# Side-chain swaps in a minibinder against a PqqD family protein

The target is a bacterial PqqD family protein.

Target sequence: MNIEALRTEPDDPGLTGIVVDGRIVSVVPTHDIEALGLTVGQQWDHATQSRVEHSLLVDRARRDALILLADGAPEEHLSQELKAQNHSPEAVNDAMQHLHADGWLTSLPPVGPDSEPDS

Starting minibinder: QPFYESEEYEMLKLDIRMQNELYKKLDEYKAKYMSKKGGLSKEGQKALRKLLKGYKKEHDKYLN

Co-folded model of the target and the binder:
């Protein structure tokens, strides 16, 4: 079975449905299509499905990490908090790598004299 | 079809929509507050926390 279409949502162009066998089988962020290597005519095989599923799990963990930061969670507690929320260790690790690469975690002061205090 | 029109499909769409909105705002904040070396000013850090608190309120509204 092959990807028949990558259907951008008309009311939300940031969402793209993956069409296989005349049905939407998954939805991904439109900006992730190229990075996931998704193309029309590509085989919707187990490796591709796993790549898409993992990407969605990482995005969910990354979002939940940001929410924890908004609640005042220290950066050093994020991984254990995410695991307590039933995120897999693989998704947590990749989410933390993404946050570090984007500068979100390394741009915050370490927990210590400057943590939580206004400068 | 186990996925299309399911609760999982609708929740996935909602999650991605909210995530896209968050990351769009985060990109705007990075452009405004983040230095070339990846640091945020104290003002930028406070703005980021405010943005994330607002996002959490909307997110909790849907998840309880």
């Amino acid at each position: 079975m092959n990807i028949e279409a990558l259907r951008t949502e008309p009311d939300d162009p940031g969402l793209t449905g993956i069409v296989v066998d005349g049905r939407i089988v998954s939805v991904v962020p439109t900006h992730d299509i190229e990075a996931l290597g998704l193309t029309v005519g590509q085989q919707w095989d187990h490796a591709t499905q796993s790549r898409v599923e993992h990407s969605l799990l990482v995005d969910r963990a990354r979002r939940d990490a940001l929410i924890l930061l908004a609640d005042g969670a220290p950066e050093e507690h994020l991984s254990q908090e995410l695991k307590a929320q039933n995120h897999s260790p693989e998704a947590v690790n990749d989410a933390m790598q993404h946050l570090h690469a984007d500068g979100w975690l390394t741009s915050l002061p370490p927990v210590g004299p400057d943590s939580e205090p206004d400068s | 079809q186990p996925f299309y029109e399911s609760e999982e499909y609708e929740m996935l769409k909602l999650d991605i929509r909210m995530q896209n909105e968050l990351y769009k705002k985060l990109d705007e904040y990075k452009a405004k507050y983040m230095s070339k070396k990846g640091g945020l000013s104290k003002e930028g850090q406070k703005a980021l926390r405010k943005l994330l608190k607002g996002y959490k309120k909307e997110h909790d509204k849907y998840l309880n």

Every structure and binding effect described here is inferred by computation, not measured in a lab.

## 1. N20Y+L48P

The binder's Asn20, in helix 1, hydrogen-bonds to the backbone of target Gly14, while its Leu48, in helix 2, rests against target Trp104. Is the binder weaker or stronger with N20Y+L48P?

Weaker, by prediction. Pro48 still meets Trp104, but Tyr20 finds no steady partner and the binder shifts position. The lost hydrogen bond may matter, as may proline's tendency to break helices; this trial cannot separate them.

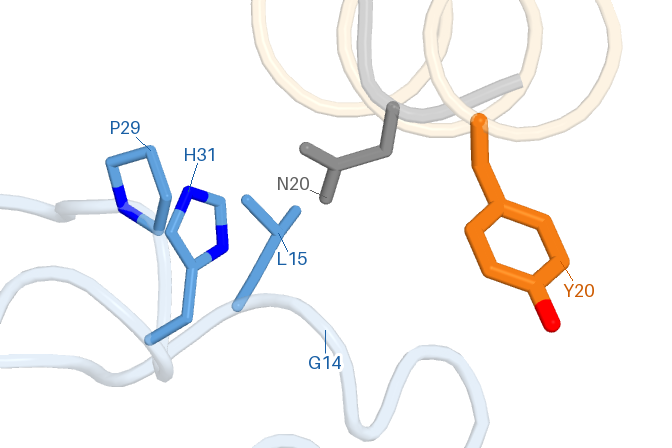
N20Y near target Gly14, Leu15, Pro29 and His31, with the old side chain in gray, the new one in orange and target residues in blue. The close-ups each come from a single predicted structure, whose polar contacts are dashed; the text follows the consensus of the predictions, so the two can differ.

## 2. L22F

In helix 1, the binder's Leu22 only grazes target Leu66. Is L22F likely to harm binding?

Yes, it is predicted to be harmful. Phe22 makes fuller contact with Leu66, so the contacts don't explain the loss. Leucine stays.

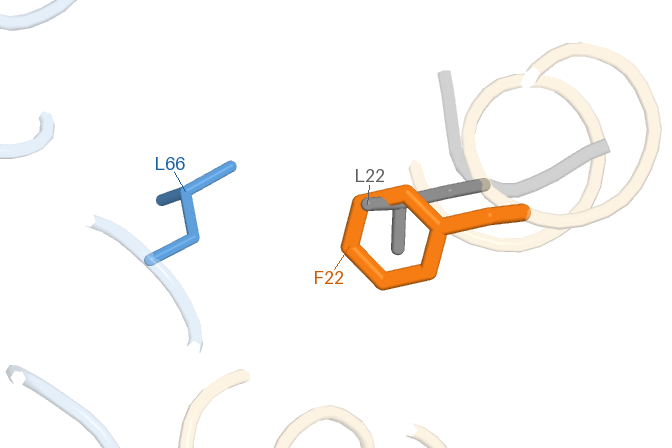
L22F beside target Leu66.

## 3. Y55D

Tyr55, in the binder's second helix, lies against target Arg63 and Ile67. Is predicted binding better after Y55D, or not?

It's worse. Asp55 forms a salt bridge with Arg63 but gives up Ile67. The charge pair apparently cannot replace the broad packing surface of a ring.

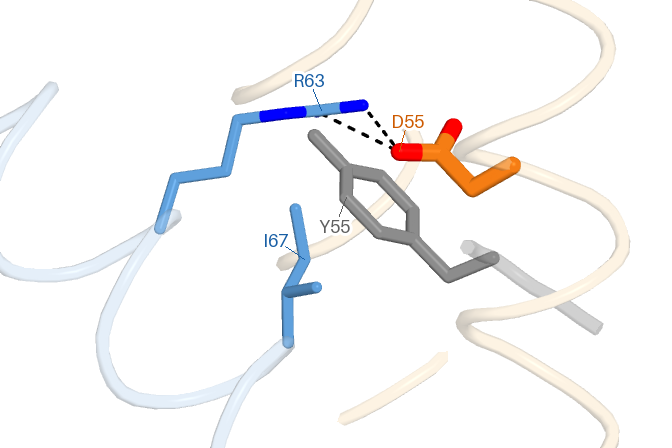
Y55D with target Arg63 and Ile67.

## 4. R49N

The binder's Arg49, in helix 2, has no lasting contact with the target in the starting design. Would you expect R49N to loosen the binder's hold?

No, the modelled hold is about the same. Asn49 brushes target Ala70, and binder Lys13 gains a salt bridge to target Glu9. There was probably little to lose here, and the starting design remains the best so far.

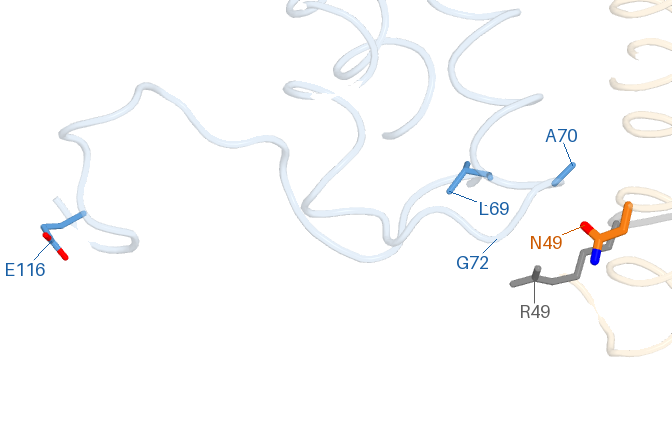
R49N near target Leu69, Ala70, Gly72 and Glu116.

## 5. Q19G

Gln19, in the binder's first helix, sits against target Asp59 and hydrogen-bonds to it. Is the Q19G variant going to bind the target worse?

No, it is predicted to bind better. Gly19 hardly reaches target Arg63, but its binder neighbors gain: Tyr23 hydrogen-bonds to Asp59, Leu22 meets Arg63, and Ile16 reaches target Leu56. Glycine usually destabilizes a helix, yet here removing the side chain may let the helix settle closer. Q19G is carried forward.

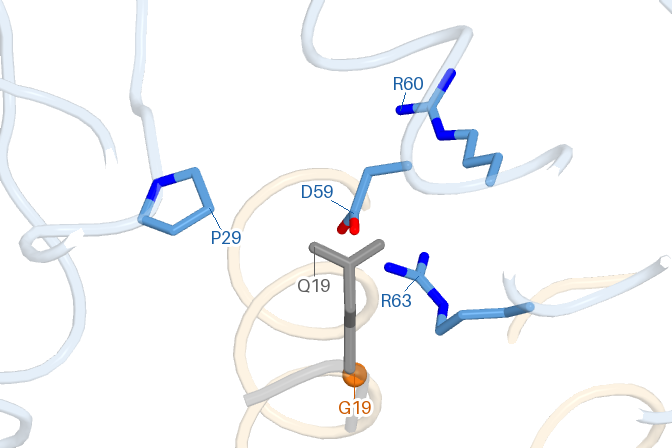
Q19G among target Pro29, Asp59, Arg60 and Arg63.

## 6. R49M

In the best design so far, binder Arg49 now hydrogen-bonds to the backbones of target Leu69 and Pro109 and lies along Ala70, Leu108 and Val111. Does R49M make the binder weaker or stronger?

Weaker, in the model. Met49 keeps only Ala70, and binder Leu40 and Leu48 lose touch with target Ser107 and Leu108, respectively. Methionine's side chain cannot donate hydrogen bonds, which probably matters now that Arg49 has some to lose, as it did not in trial 4.

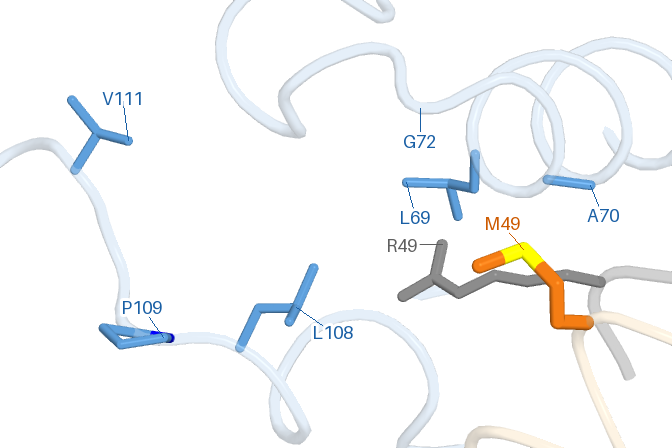
R49M with target Leu69, Ala70, Leu108, Pro109 and Val111.

## 7. I16S+K56Y

The binder's Ile16, in helix 1, nestles among target Leu15, Val27, Val28, Pro29 and Leu56. Its Lys56, in helix 2, touches target Ile67. Is I16S+K56Y likely to be harmful to binding?

Yes, the predicted harm is large. The binder can no longer be placed reliably on the target. A small, polar serine in that hydrophobic patch is a plausible cause, though the tyrosine may contribute.

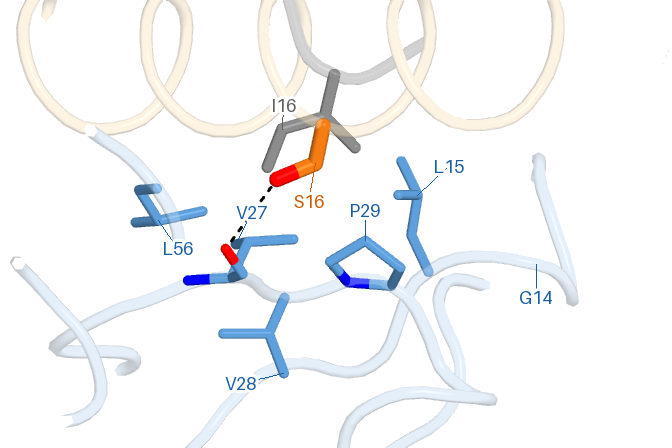
I16S among target Leu15, Val27, Val28, Pro29 and Leu56.

## 8. L52A

Leu52, in the binder's second helix, presses against target Leu66 and Ala70. Does L52A improve binding, or not?

It doesn't; computed binding is far worse. Ala52 only skims target Ile67 and Ala70, and the binder loses contacts along the target's Ser107 to Pro109 loop. Alanine seems too short to cover this nonpolar face of the target helix.

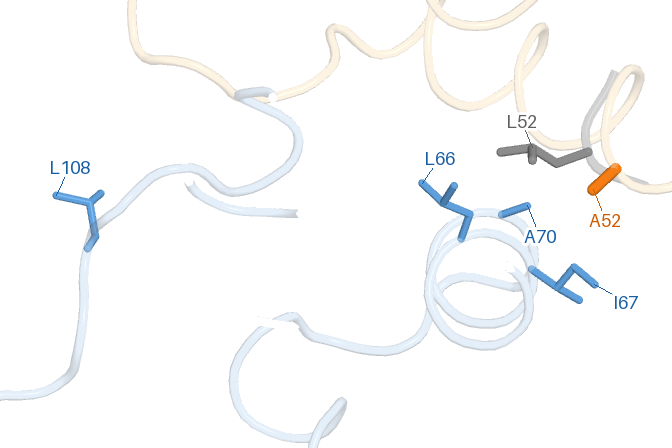
L52A facing target Leu66, Ile67, Ala70 and Leu108.

## 9. L12Q

In helix 1, binder Leu12 leans on target Leu56. Would you expect L12Q to loosen the hold?

No, the predicted hold is essentially unchanged. Gln12 hydrogen-bonds to target Ser26 and the backbone of Val27, and also rests against that valine. These gains may offset the packing lost here and at binder Tyr9 and Arg17. The swap is not kept.

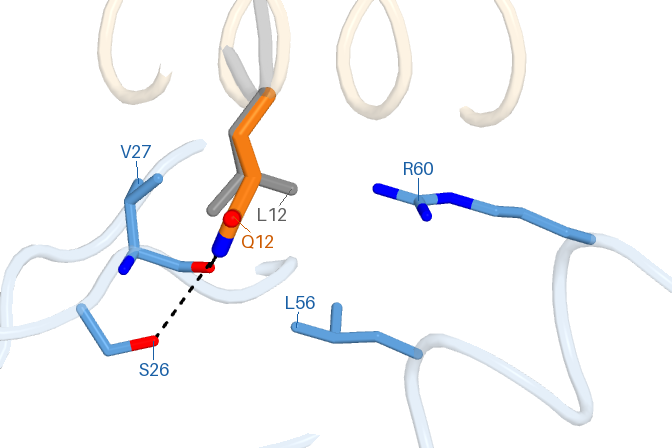
L12Q near target Ser26, Val27, Leu56 and Arg60.

## 10. L26F

Further along helix 1, binder Leu26 sits against target Trp104. Will the L26F variant bind worse?

Yes, far worse by prediction. Phe26 keeps Trp104 and adds target Asp102, but the binder loses contacts elsewhere, with target Ile24, Ser107 and Pro109. The bulkier ring may act as a wedge, gaining locally while spoiling the wider fit.

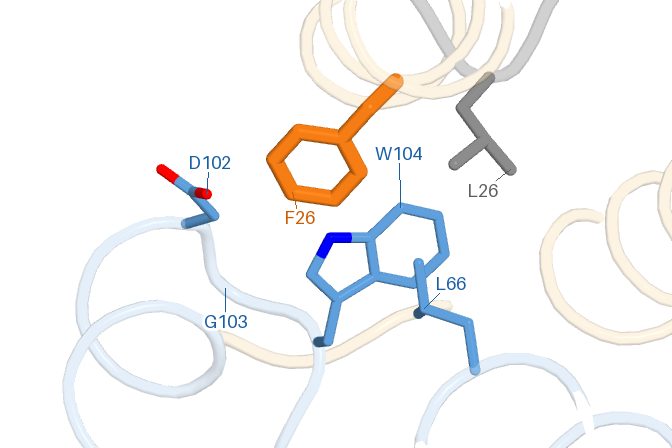
L26F with target Leu66, Asp102, Gly103 and Trp104.

## 11. Y23R

The binder's Tyr23, in helix 1, hydrogen-bonds to target Asp59 and lies across it, Arg62 and Arg63. Weaker or stronger with Y23R?

Neither, according to the model. Arg23 turns to target His31, binder Tyr29 and Met34 pick up target Trp104, and binder Lys30 loses its hydrogen bond to target Asp102. The exchanges seem to cancel, and tyrosine stays.

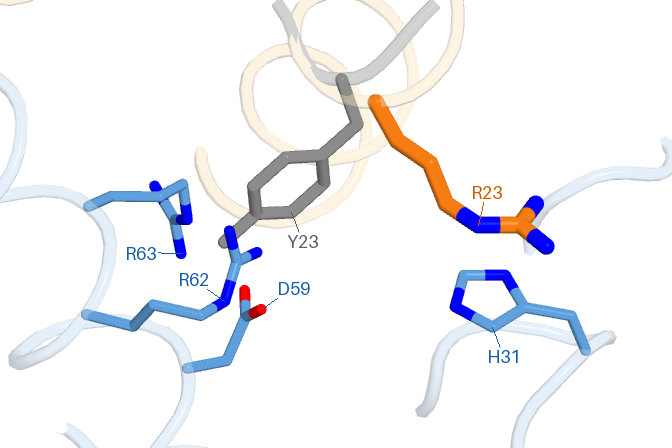
Y23R among target His31, Asp59, Arg62 and Arg63.

## 12. Y55V

Binder Tyr55 now hydrogen-bonds to target Arg63 as well as covering it and Ile67. Is Y55V likely to hurt binding?

Yes, it is predicted to hurt badly. Val55 has no steady partner, and contacts with target Ser107 to Pro109 fall away. Together with Y55D, this suggests that the position needs enough reach to span Arg63 and Ile67; neither a short acid nor a short hydrophobic group does the job.

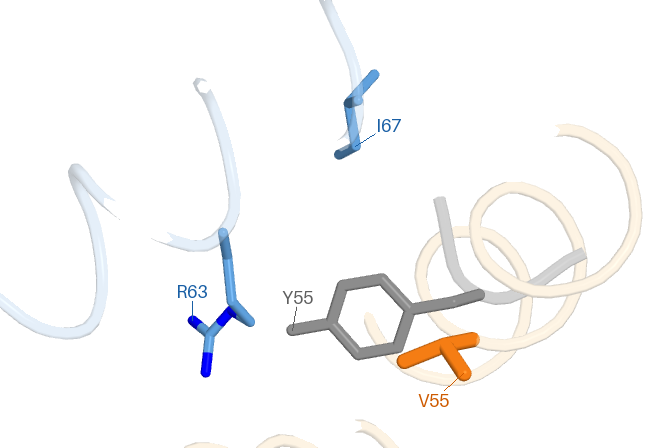
Y55V beside target Arg63 and Ile67.

## 13. I16D

Binder Ile16 fills the patch formed by target Leu15, Val27, Val28, Pro29 and Leu56. Is binding better after I16D, or not?

It is predicted to be far worse. The model finds no trustworthy arrangement of the complex, so there are no new contacts to read. Burying a carboxylate among nonpolar groups means stripping away its water with little in return, which is the likely problem.

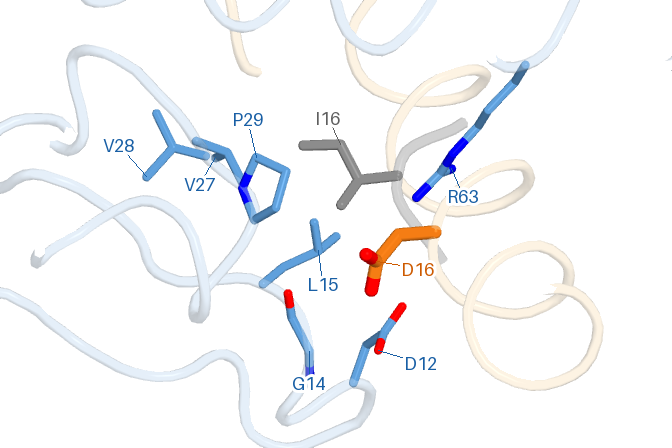
I16D near target Leu15, Val27, Val28, Pro29 and Arg63.

## 14. L48F

In helix 2, binder Leu48 touches target Trp104 and Leu108. Would you expect L48F to loosen the binder's grip?

No, it tightens the modelled grip. Phe48 spans target Leu69, Ala70 and Trp104, and binder Tyr29 and Met34 also meet Trp104, although contacts with target Ser107 to Pro109 are lost. The ring probably fills this hydrophobic space more completely than leucine. L48F joins Q19G in the best design so far.

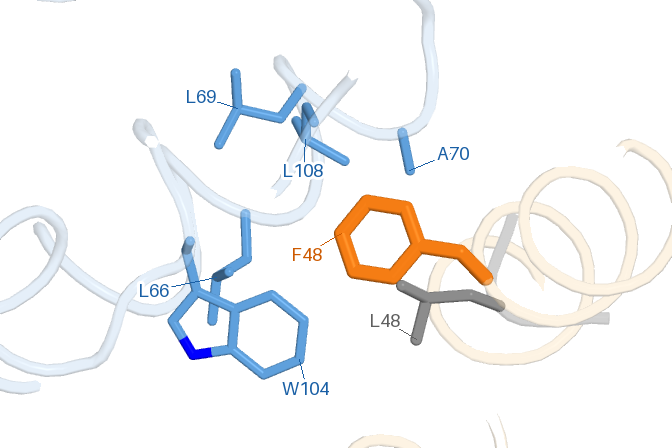
L48F among target Leu66, Leu69, Ala70, Trp104 and Leu108.

## 15. I16M+G19D

The binder's Ile16 occupies the hydrophobic patch around target Val27, and its Gly19, a helical turn away, just brushes target Arg63. Is the I16M+G19D variant going to bind worse?

Yes, the computed binding is much worse. Met16 keeps most of the patch but loses target Leu56, while Asp19 forms a salt bridge with Arg63. Binder Phe3, Leu12 and Lys13 also lose contacts. Methionine may fit less snugly, or a side chain at position 19 may push the helix out again; neither swap is tested alone.

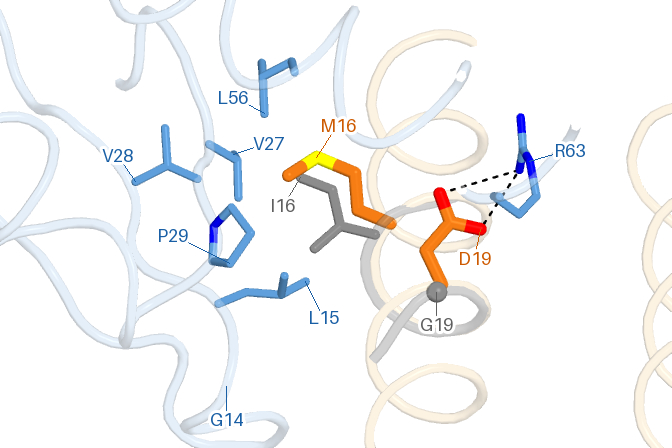
I16M+G19D with target Leu15, Val27, Pro29, Leu56 and Arg63.

## 16. I16E

Binder Ile16 still touches only nonpolar side chains, including target Leu15, Val27 and Leu56. Is the binder weaker or stronger with I16E?

Far weaker, by prediction. Glu16 keeps Leu15 and Val27 and forms a salt bridge with target Arg63, but it abandons the rest of the patch and sits near the like charge of target Asp59. Binder Phe3 and Tyr4 also lose contacts with the target's strand. As with aspartate, charge appears a poor substitute for hydrophobic fit.

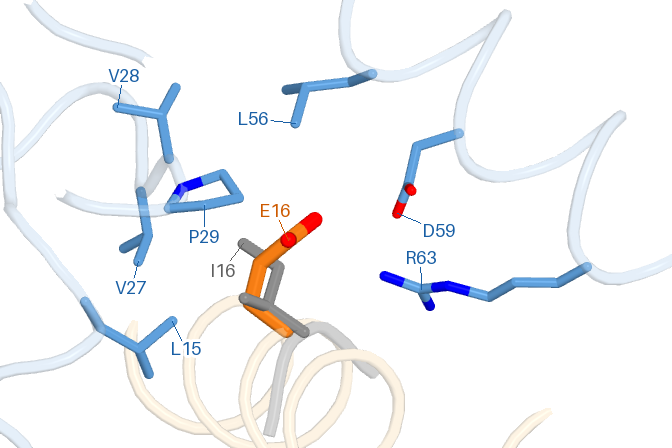
I16E near target Leu15, Val27, Asp59 and Arg63.

## 17. Y4E+Y29I

Tyr4, in the binder's opening loop, rests on target Ile24, and binder Tyr29, in helix 1, on target Trp104. Is Y4E+Y29I likely to harm binding?

No, it is predicted to help. Glu4 lies against target Arg23 and Ile24 and hydrogen-bonds to the Ile24 backbone, while Ile29 only grazes Trp104. The backbones of binder Gly38 and Leu40 hydrogen-bond to target Ser107, and binder Gln45 regains target Pro109. Glutamate may suit the strand near Arg23, or the smaller isoleucine may let the binder's middle loop settle, but the credit cannot be divided. Both swaps are carried forward.

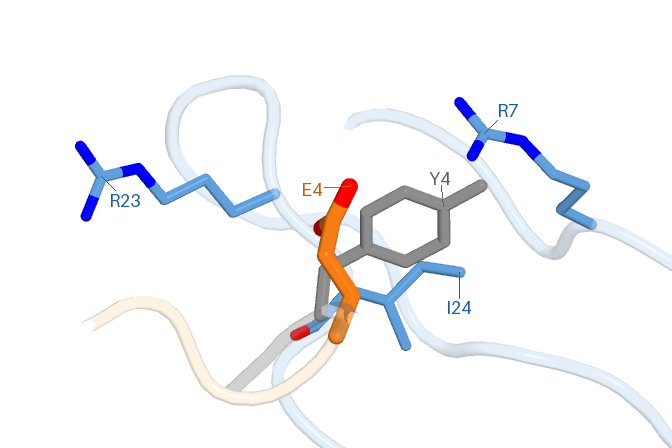
Y4E beside target Arg7, Arg23 and Ile24.

## 18. L40Y

Leu40, in the loop between the binder's helices, shares a backbone-to-backbone hydrogen bond with target Ser107. Is binding better after L40Y, or not?

The model says it's worse. Tyr40 hydrogen-bonds to the backbone of target Asp102 and touches Gly103 and Trp104, but the loop's bonds to Ser107 vanish, and binder Phe48 loses target Leu108. Accommodating the ring probably pulls the loop out of place, and leucine stays.

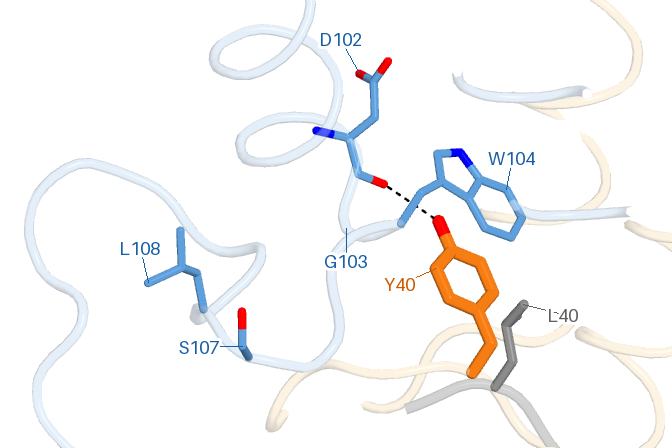
L40Y with target Asp102, Gly103, Trp104, Ser107 and Leu108.

## 19. R49K

In the best design so far, binder Arg49 simply rests against target Ala70. Would you expect R49K to loosen the hold?

No, the predicted hold stays about the same. Lys49 also meets Ala70, and binder Tyr23 gains a hydrogen bond to the backbone of target Asp59, while contacts with target Ser107 and Pro109 are lost. Lysine's long chain seems adequate for this modest role, but the swap is not kept.

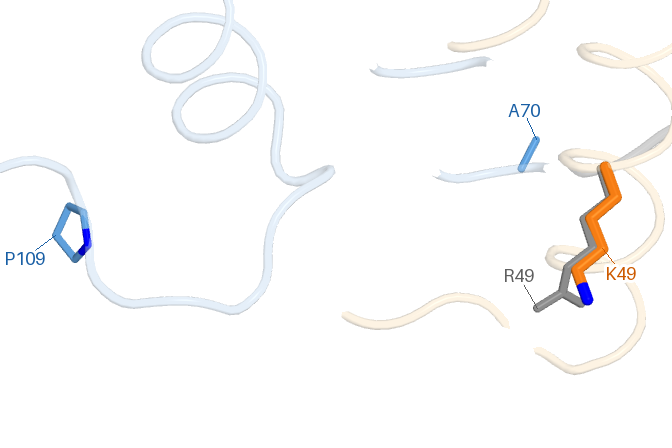
R49K near target Ala70 and Pro109.

## What this target wants from a binder

The best design overall comes from trial 17, carries Y4E+Q19G+Y29I+L48F, and is predicted to bind far better than the start.

Final sequence: QPFEESEEYEMLKLDIRMGNELYKKLDEIKAKYMSKKGGLSKEGQKAFRKLLKGYKKEHDKYLN

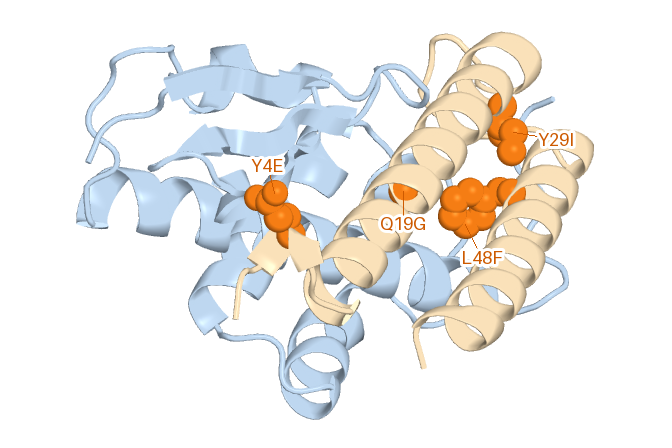
The final complex, with the target in pale blue, the binder in pale orange and the side chains that differ from the start as orange spheres.

The predictions favor an interface carried by well-fitted hydrophobic side chains. Binder Ile16 fills the patch of target Leu15, Val27, Val28, Pro29 and Leu56. Binder Phe48 and Leu52 cover the target helix around Leu66 and Ala70, binder Leu26 meets target Trp104, and binder Tyr55 spans target Arg63 and Ile67.

Around that core, they favor glycine at binder position 19, Glu4 and Ile29 as a pair, and leucine at 40, where the backbone bonds to target Ser107. The final model also keeps salt bridges from binder Asp15 to target Arg60 and Arg63, and from binder Arg17 to target Asp12, though no swap tests them directly. Binder positions 12, 23 and 49 are more forgiving, accepting glutamine, arginine and lysine, respectively.

The predictions argue against acids at binder position 16, short side chains at 52 or 55, methionine at 49, phenylalanine at 22 or 26, and tyrosine at 40. In these models, a new salt bridge or a larger ring is worth little if it costs the packing that holds the rest of the binder in place.